Minibinder design against a DUF3168 domain-containing protein

The binder covered a patch of strands and adjoining loops on a DUF3168 domain-containing protein from Coriobacteriia. The strands presented a mix of aromatic, aliphatic and charged side chains, and the surrounding loops were largely polar. Nothing was measured in the lab: the structures were modelled, and every effect was judged by computation.

Target sequence: MPRAVQRLSLAVFLGCLIDAIEQGTGTKCYDSPENRASPLYSVELQNTQPENTKTMYIDAISVWVHCISEPVRPYSNAKVLGMIQRLEQALADGFELPEPFSLYRTTFDGVQTLKKDETDEGHAIVGVTFRVCYGLRVK

Starting binder, 87 residues: SDDDVDMTDEELEAFMRKFRYYYRMWFFRRILNGEDDDEEDLTMEAYLNTLSEEEVKKKFGKEYTKKRVRKIIKKYKKLLDRRFARQ

In silico complex, binder last:
Amino acid sequence: MPRAVQRLSLAVFLGCLIDAIEQGTGTKCYDSPENRASPLYSVELQNTQPENTKTMYIDAISVWVHCISEPVRPYSNAKVLGMIQRLEQALADGFELPEPFSLYRTTFDGVQTLKKDETDEGHAIVGVTFRVCYGLRVK
Amino acid sequence: SDDDVDMTDEELEAFMRKFRYYYRMWFFRRILNGEDDDEEDLTMEAYLNTLSEEEVKKKFGKEYTKKRVRKIIKKYKKLLDRRFARQ
């Protein structure tokens, strides 16, 4: 009885998120994109915070999704902006988590930065906060 | 030549995929810290200048020095220029 309610493994969560991004966008997504060519997404965990309600145990998981577009000349933001749009569309309806966990809410925190580098890749970061229910509270 | 980097285009691109991973991470942190007012401070050479020789060897291998990597970066930028000029 006095055991703490089991929280969702962050490794499991990130794996599910990566799969959801890849399935919804058609572009590869990584936890660590070492030696990977653009275009790509990569996920970066920022923090977790408890956000329990009166009825639910909630973890808020804040993630930055890096969007790195293929190089193009003359440079235009069009490719990286397209990646942002497809990312938002891919995540809009949520995704499956293993039982008993469920995705309660997804909040798009916005584009944190967007800039080209000297190799003419676009770099954008989209903040997304995922609120995961990991149990019900009584009373 | 005093900076002879004997790499095929394929070898150069393979190295640069690895280098650009670290460069992208550093680039991102600079922008988020508001340290992006001068584009010269955000180049691949600017990133390389922040590394010690020990860090270069740890990240890229014992055969690499900052001098060699700087030459590789210059060669890579010339490769990119040639490829885009043909399009």

In the starting model, the binder's first helix lay across the target's strands, with R20 and R24 paired with target E121 and with F27, F28, I31 and L32 providing nonpolar contacts. The binder's second and fourth helices met the target loop carrying E118 and T119, and the fourth also reached target P71, V72 and R73. Each design was made from the best one so far, called the template, and compared with it.

Design 1. R24L and D36N together were predicted to be deleterious. In the template, binder R24 reached from the first helix to lie against target I68 and H123 and form a salt bridge with E121, while binder D36, in a loop, only grazed target K115. The variant could not be placed on the target with confidence. Leucine is shorter than arginine and cannot pair with a carboxylate, so position 24 was the likelier cause, although the two substitutions were not tested separately. The starting binder remained the template.

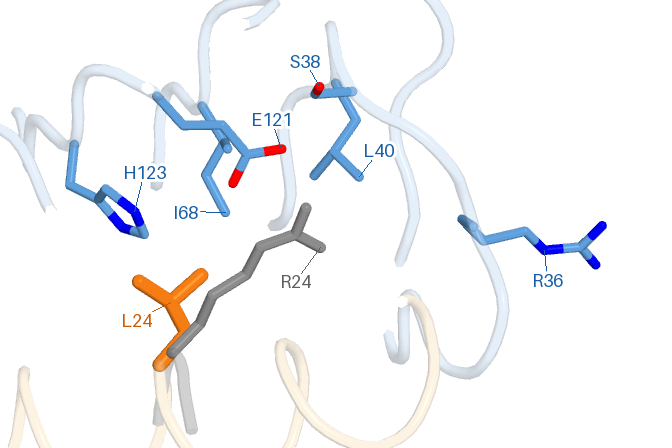
R24L, with the variant laid onto the earlier design's pose, showing the old side chain in gray, the new one in orange and target residues, including I68, E121 and H123, in blue. Each close-up shows one of several predicted models, with close polar atoms joined by dashes; the description keeps to bonds found in a majority of the models.

Design 2. F27L was predicted to diminish binding. Binder F27, in the first helix, had rested against target K115 and D117, and with leucine there the model gave no reliable arrangement of the two chains. A flat aromatic ring offers a broad surface to the hydrocarbon part of a lysine, which the smaller, branched leucine may have been unable to match. F27 was kept.

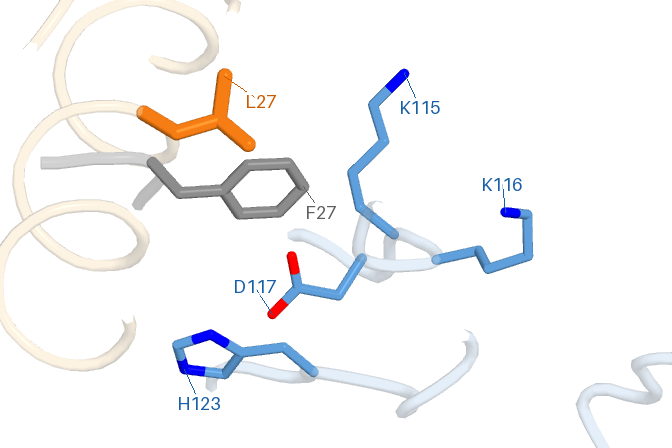
F27L beside target K115, K116, D117 and H123.

Design 3. M44F was predicted to be damaging. Binder M44, in the second helix, had packed against target E118 and T119 and hydrogen-bonded to E118 through its backbone. The variant's position on the target was uncertain. Phenylalanine has the same backbone groups, so the difficulty presumably lay in fitting a rigid ring where flexible methionine had followed the shape of the loop. The template was unchanged.

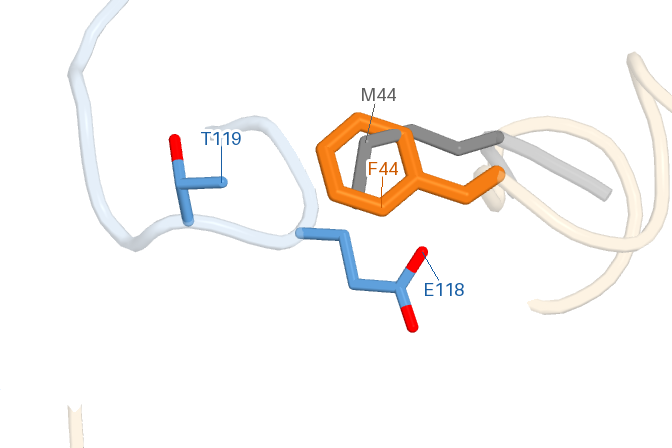
M44F next to target E118 and T119.

Design 4. R20K was predicted to boost binding. Arginine at this first-helix position had formed a hydrogen bond to target T119 and a salt bridge with E121, and had packed against both. Lysine kept the hydrogen bond and the salt bridge without the close packing. Its slimmer tip may have delivered the positive charge with less crowding, though the contacts alone did not establish why it did better. This design became the template.

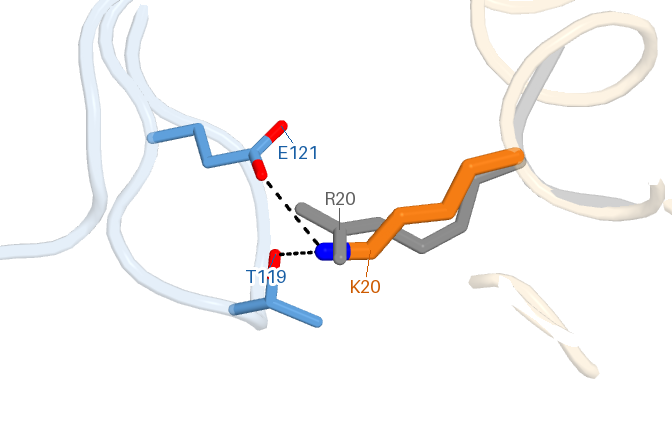
R20K with target T119 and E121.

Design 5. E39D was predicted to be neutral. Binder E39, in the loop after the first helix, had no consistent partner on the target, whereas the shorter aspartate formed a salt bridge with target K115. Binder L42 also came to rest on K115, but binder F28 lost contact with target T113 and H123. The gains and losses may have cancelled, and an exposed salt bridge often adds little because water already solvates both charges well. The substitution was not carried forward.

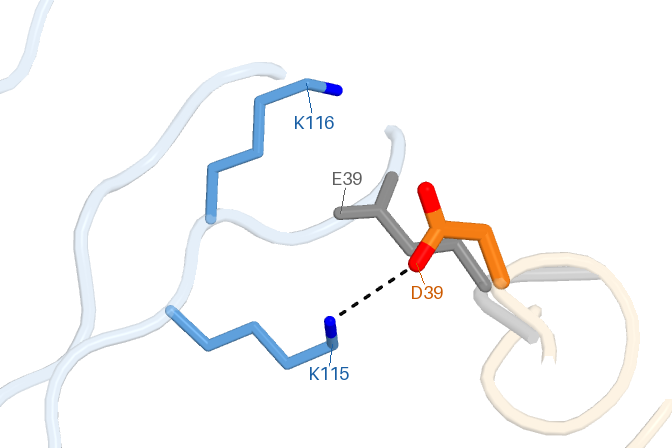
E39D near target K115 and K116.

Design 6. The pair R17E and F84I was predicted to be strongly deleterious. Binder R17, in the first helix, had lain along target N35, R36 and A37, and binder F84, in the fourth, had covered target P71, V72 and R73. No dependable model of the complex emerged. Reversing the charge at one site and replacing a ring with a smaller, branched side chain at the other could each have disturbed a loop contact, and their shares could not be separated. Both substitutions were dropped.

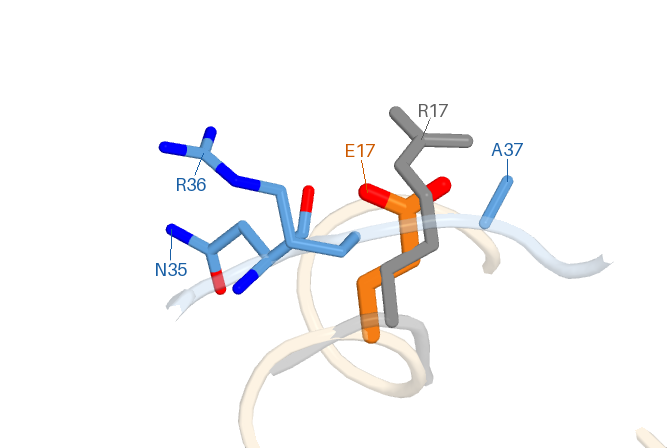
R17E alongside target N35, R36 and A37.

Design 7. K20N was predicted to diminish binding sharply. Binder K20 had supplied the hydrogen bond to target T119 and a salt bridge to E121, and the asparagine variant had no well-defined placement. Asparagine can form hydrogen bonds, but it is short and uncharged. Since arginine and lysine both supported a modelled complex, the position appeared to need a long, positive side chain. K20 stayed.

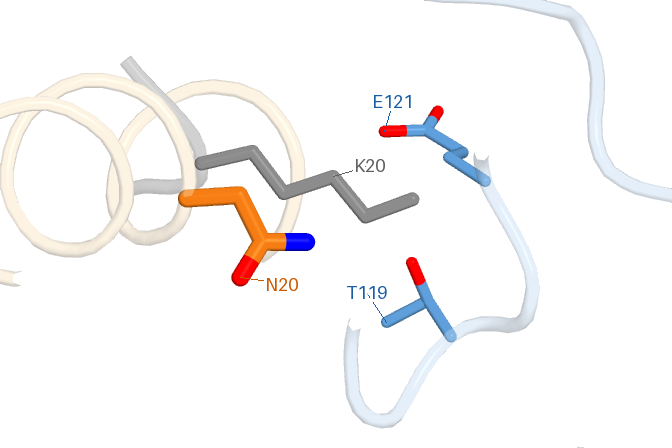
K20N with target T119 and E121.

Design 8. Combining Y21R with Y76D was predicted to be severely damaging. Binder Y21, in the first helix, had packed against target P33 and E34 and hydrogen-bonded to S32, while binder Y76, in the fourth, made only glancing contact with target T119. The model could not confidently dock the variant. Tyrosine rings sit well against proline, so losing Y21 was a plausible cause. Aspartate at 76 could also have weakened its helix or repelled the target's acidic loop. Neither substitution was isolated or kept.

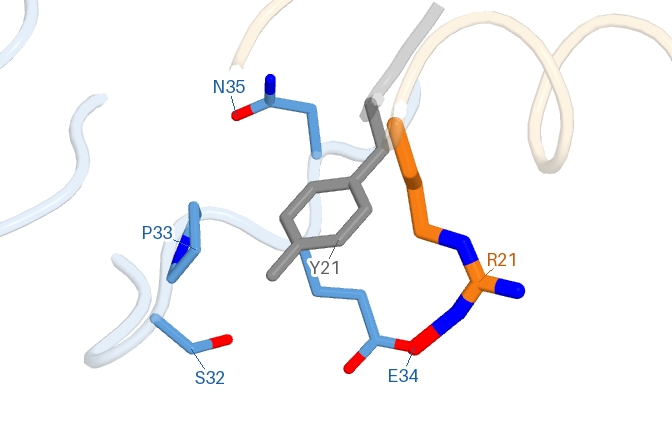
Y21R beside target S32, P33, E34 and N35.

Design 9. F28A was predicted to be advantageous. Binder F28, in the first helix, had pressed against target H66, T113, H123 and I125, whereas alanine only brushed H66, H123 and I125. Elsewhere, binder R24 gained a hydrogen bond to the backbone of target R36, and binder L42 settled against target K115. Binder R17 lost its packing on target R36, binder Y21 its hydrogen bond to target S32, and binder R24 its packing on target H123. These shifts suggested that removing the ring let the helix seat differently on the strands, so a residue with extensive contacts may still have been too large for its site. This design became the template, now carrying R20K and F28A.

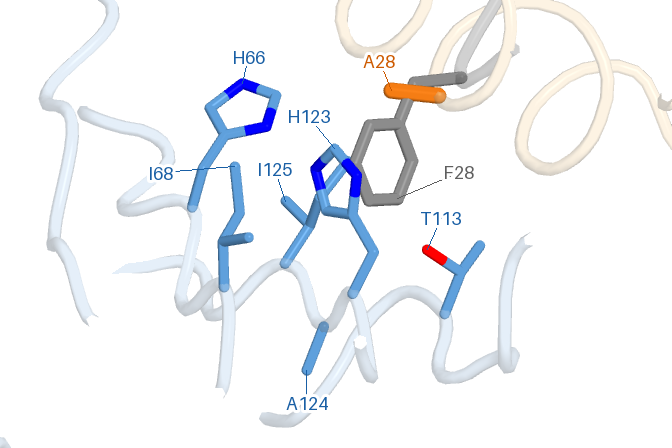
F28A facing target H66, I68, T113, H123 and I125.

Design 10. K18G was predicted to be tolerated, with no clear gain. Both lysine and glycine at this first-helix position made only marginal contact with target N35, and in the variant binder D36 no longer packed against target K115. The lysine side chain seemed to contribute little to the interface, and glycine's usual cost to a helix did not show in the outcome. The template kept K18.

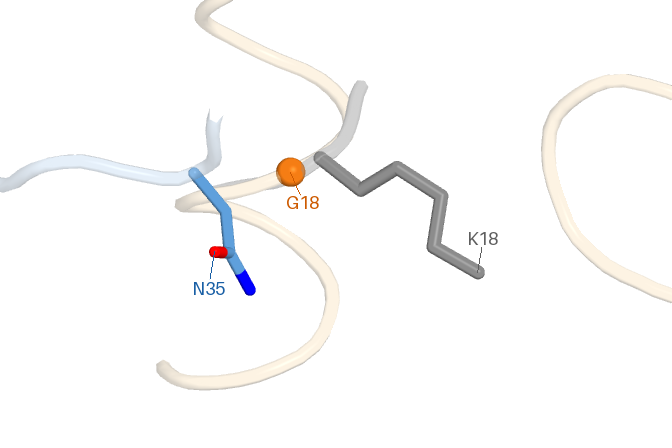
K18G near target N35.

Design 11. R68E was predicted to be neutral. This residue of the binder's fourth helix made no persistent contact with the target as either arginine or glutamate, which probably explained why even a charge reversal mattered so little. It was not adopted.

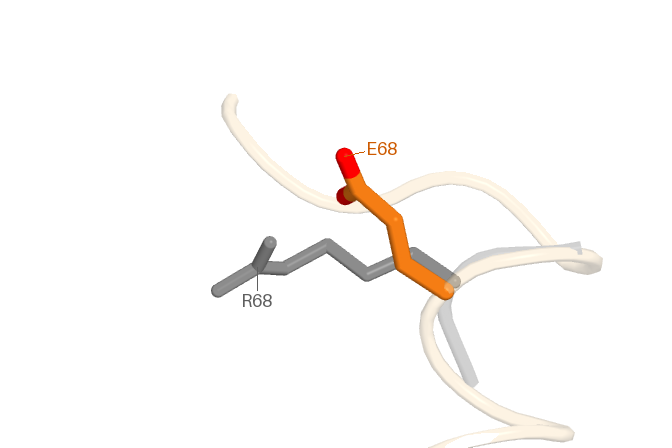
R68E, with no target residue close enough to be drawn.

Design 12. I31L and K77L together were predicted to be beneficial. In the binder's first helix, L31 packed against target T113 and K115, as isoleucine had. In the fourth, L77 gave up the lysine's salt bridge with target E118 and packed against that residue instead. Binder E39 also gained a salt bridge with target K115. Leucine favors helices more than isoleucine does and can cover the hydrocarbon stem of a glutamate, so either substitution might have helped, and neither could be credited alone. Both entered the template.

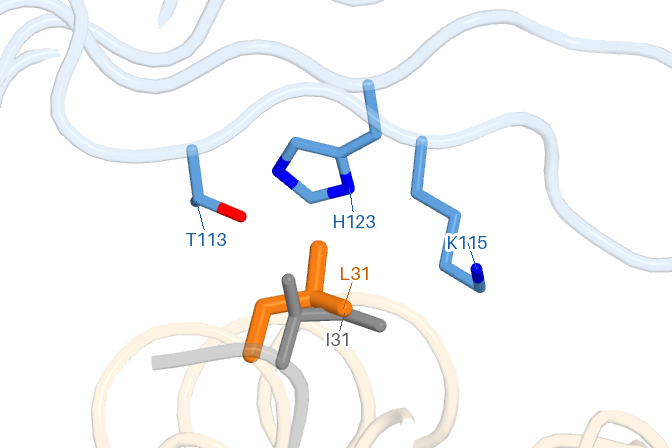
I31L beside target T113, K115 and H123.

Design 13. K58E was predicted to boost binding. Position 58, in the binder's third helix, had no steady contact with the target before or after, so the contacts did not explain the result. The lysine sat in a run of basic residues, and glutamate may have eased repulsion within the binder. This design became the template.

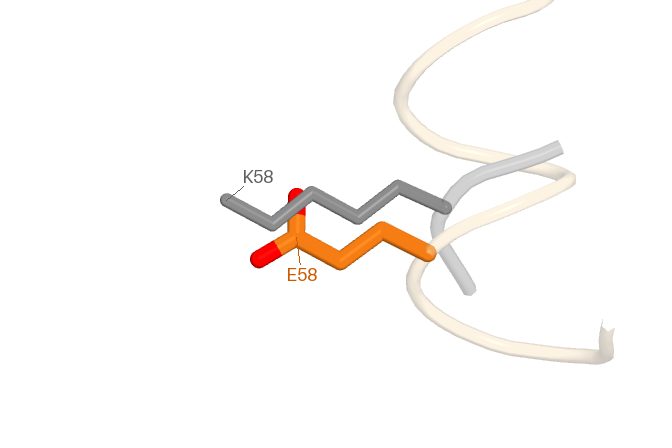
K58E, with no target residue within drawing range.

Design 14. L32H was predicted to be deleterious. Binder L32, in the first helix, had packed against target W64 and I125. Histidine kept the contact with W64 but lost I125, and a regained hydrogen bond from binder K20 to target T119 did not make up the difference. The polar ring was probably a poorer match than leucine for this hydrophobic patch. L32 was retained.

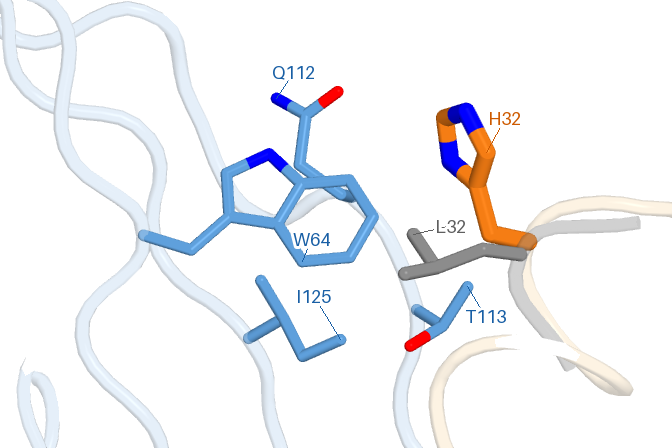
L32H with target W64, Q112, T113 and I125.

Design 15. A28R was predicted to be highly damaging. Where alanine had only skimmed the strands, arginine packed against target P33 and H66, hydrogen-bonded to H66 and formed a salt bridge with E44. Binder Y21 also gained contact with target N35. The added contacts did not account for the loss, but alanine had now outperformed both phenylalanine and arginine, which suggested that space here was limited. Partly burying a charge may have added to the cost. A28 stayed.

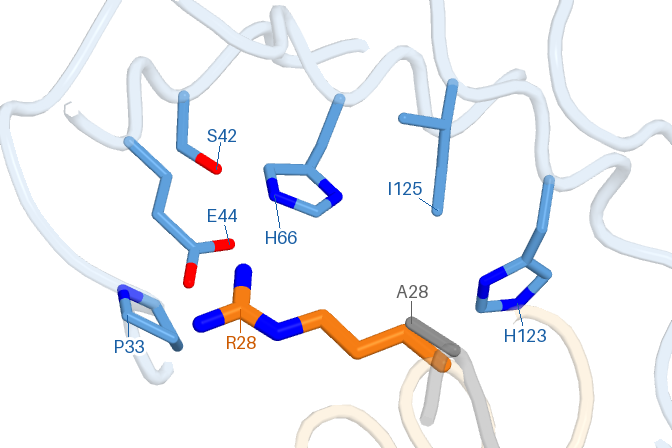
A28R among target P33, E44, H66, H123 and I125.

Design 16. L12V with E63K was predicted to diminish binding. Neither binder position, 12 in the first helix or 63 in a loop, touched the target consistently before or after, although binder R17 lost its packing on target N35. Any effect was presumably indirect, perhaps because valine suits a helix less well or because the new lysine added to a basic stretch. Neither substitution was tested alone, and both were dropped.

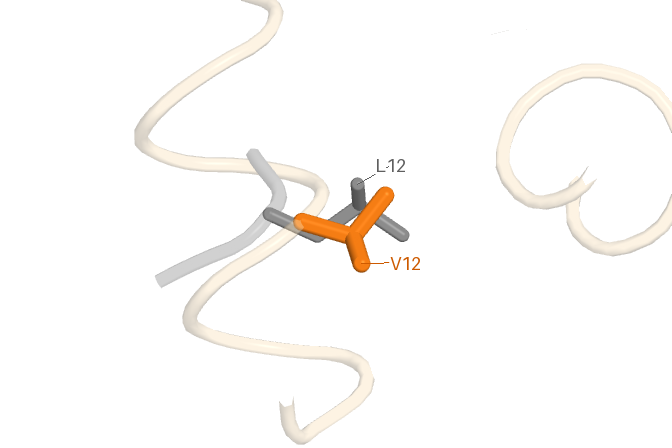
L12V, with no target residue near enough to be shown.

The best design overall was design 13, which carried R20K, F28A, I31L, K58E and K77L. It was predicted to bind far better than the starting binder, and its interface was modelled with confidence.

Final binder: SDDDVDMTDEELEAFMRKFKYYYRMWFARRLLNGEDDDEEDLTMEAYLNTLSEEEVKEKFGKEYTKKRVRKIIKKYLKLLDRRFARQ

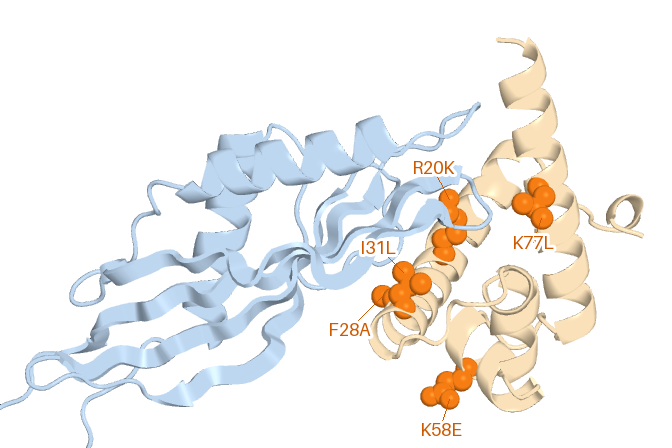
The whole final complex, with the target in pale blue, the binder in pale orange and the side chains that differ from the start as orange spheres.

Against this target, the predictions favored a helix laid across the strands with long, positive side chains directed at target E121: lysine at binder position 20, in preference to arginine, and arginine at 24. Along the same helix they favored an aromatic ring at 27 against target K115, D117 and H123, a small residue at 28, and leucine at 32 against target W64 and I125. Around the target's E118 and T119 loop, flexible methionine was preferred at binder position 44. Leucines at binder positions 31 and 77 were favored as a pair, and glutamate at 58 helped without touching the target.

The best model also placed binder R17 and Y21 on the target loop from S32 to A37, and binder F84 on target P71 to R73. These residues, like R24, were replaced only in paired substitutions, so the case for each was less direct. Salt bridges from binder R29 to target E44 and from binder D81 to target R73 were present but untested. The predictions argued against a short, neutral residue at binder position 20, leucine at 27, bulk at 28, histidine at 32 and a rigid ring at 44. They also gave little reason to add salt bridges for their own sake, since the new one at binder position 39 in design 5 brought no gain and the one at 28 came with a large predicted loss.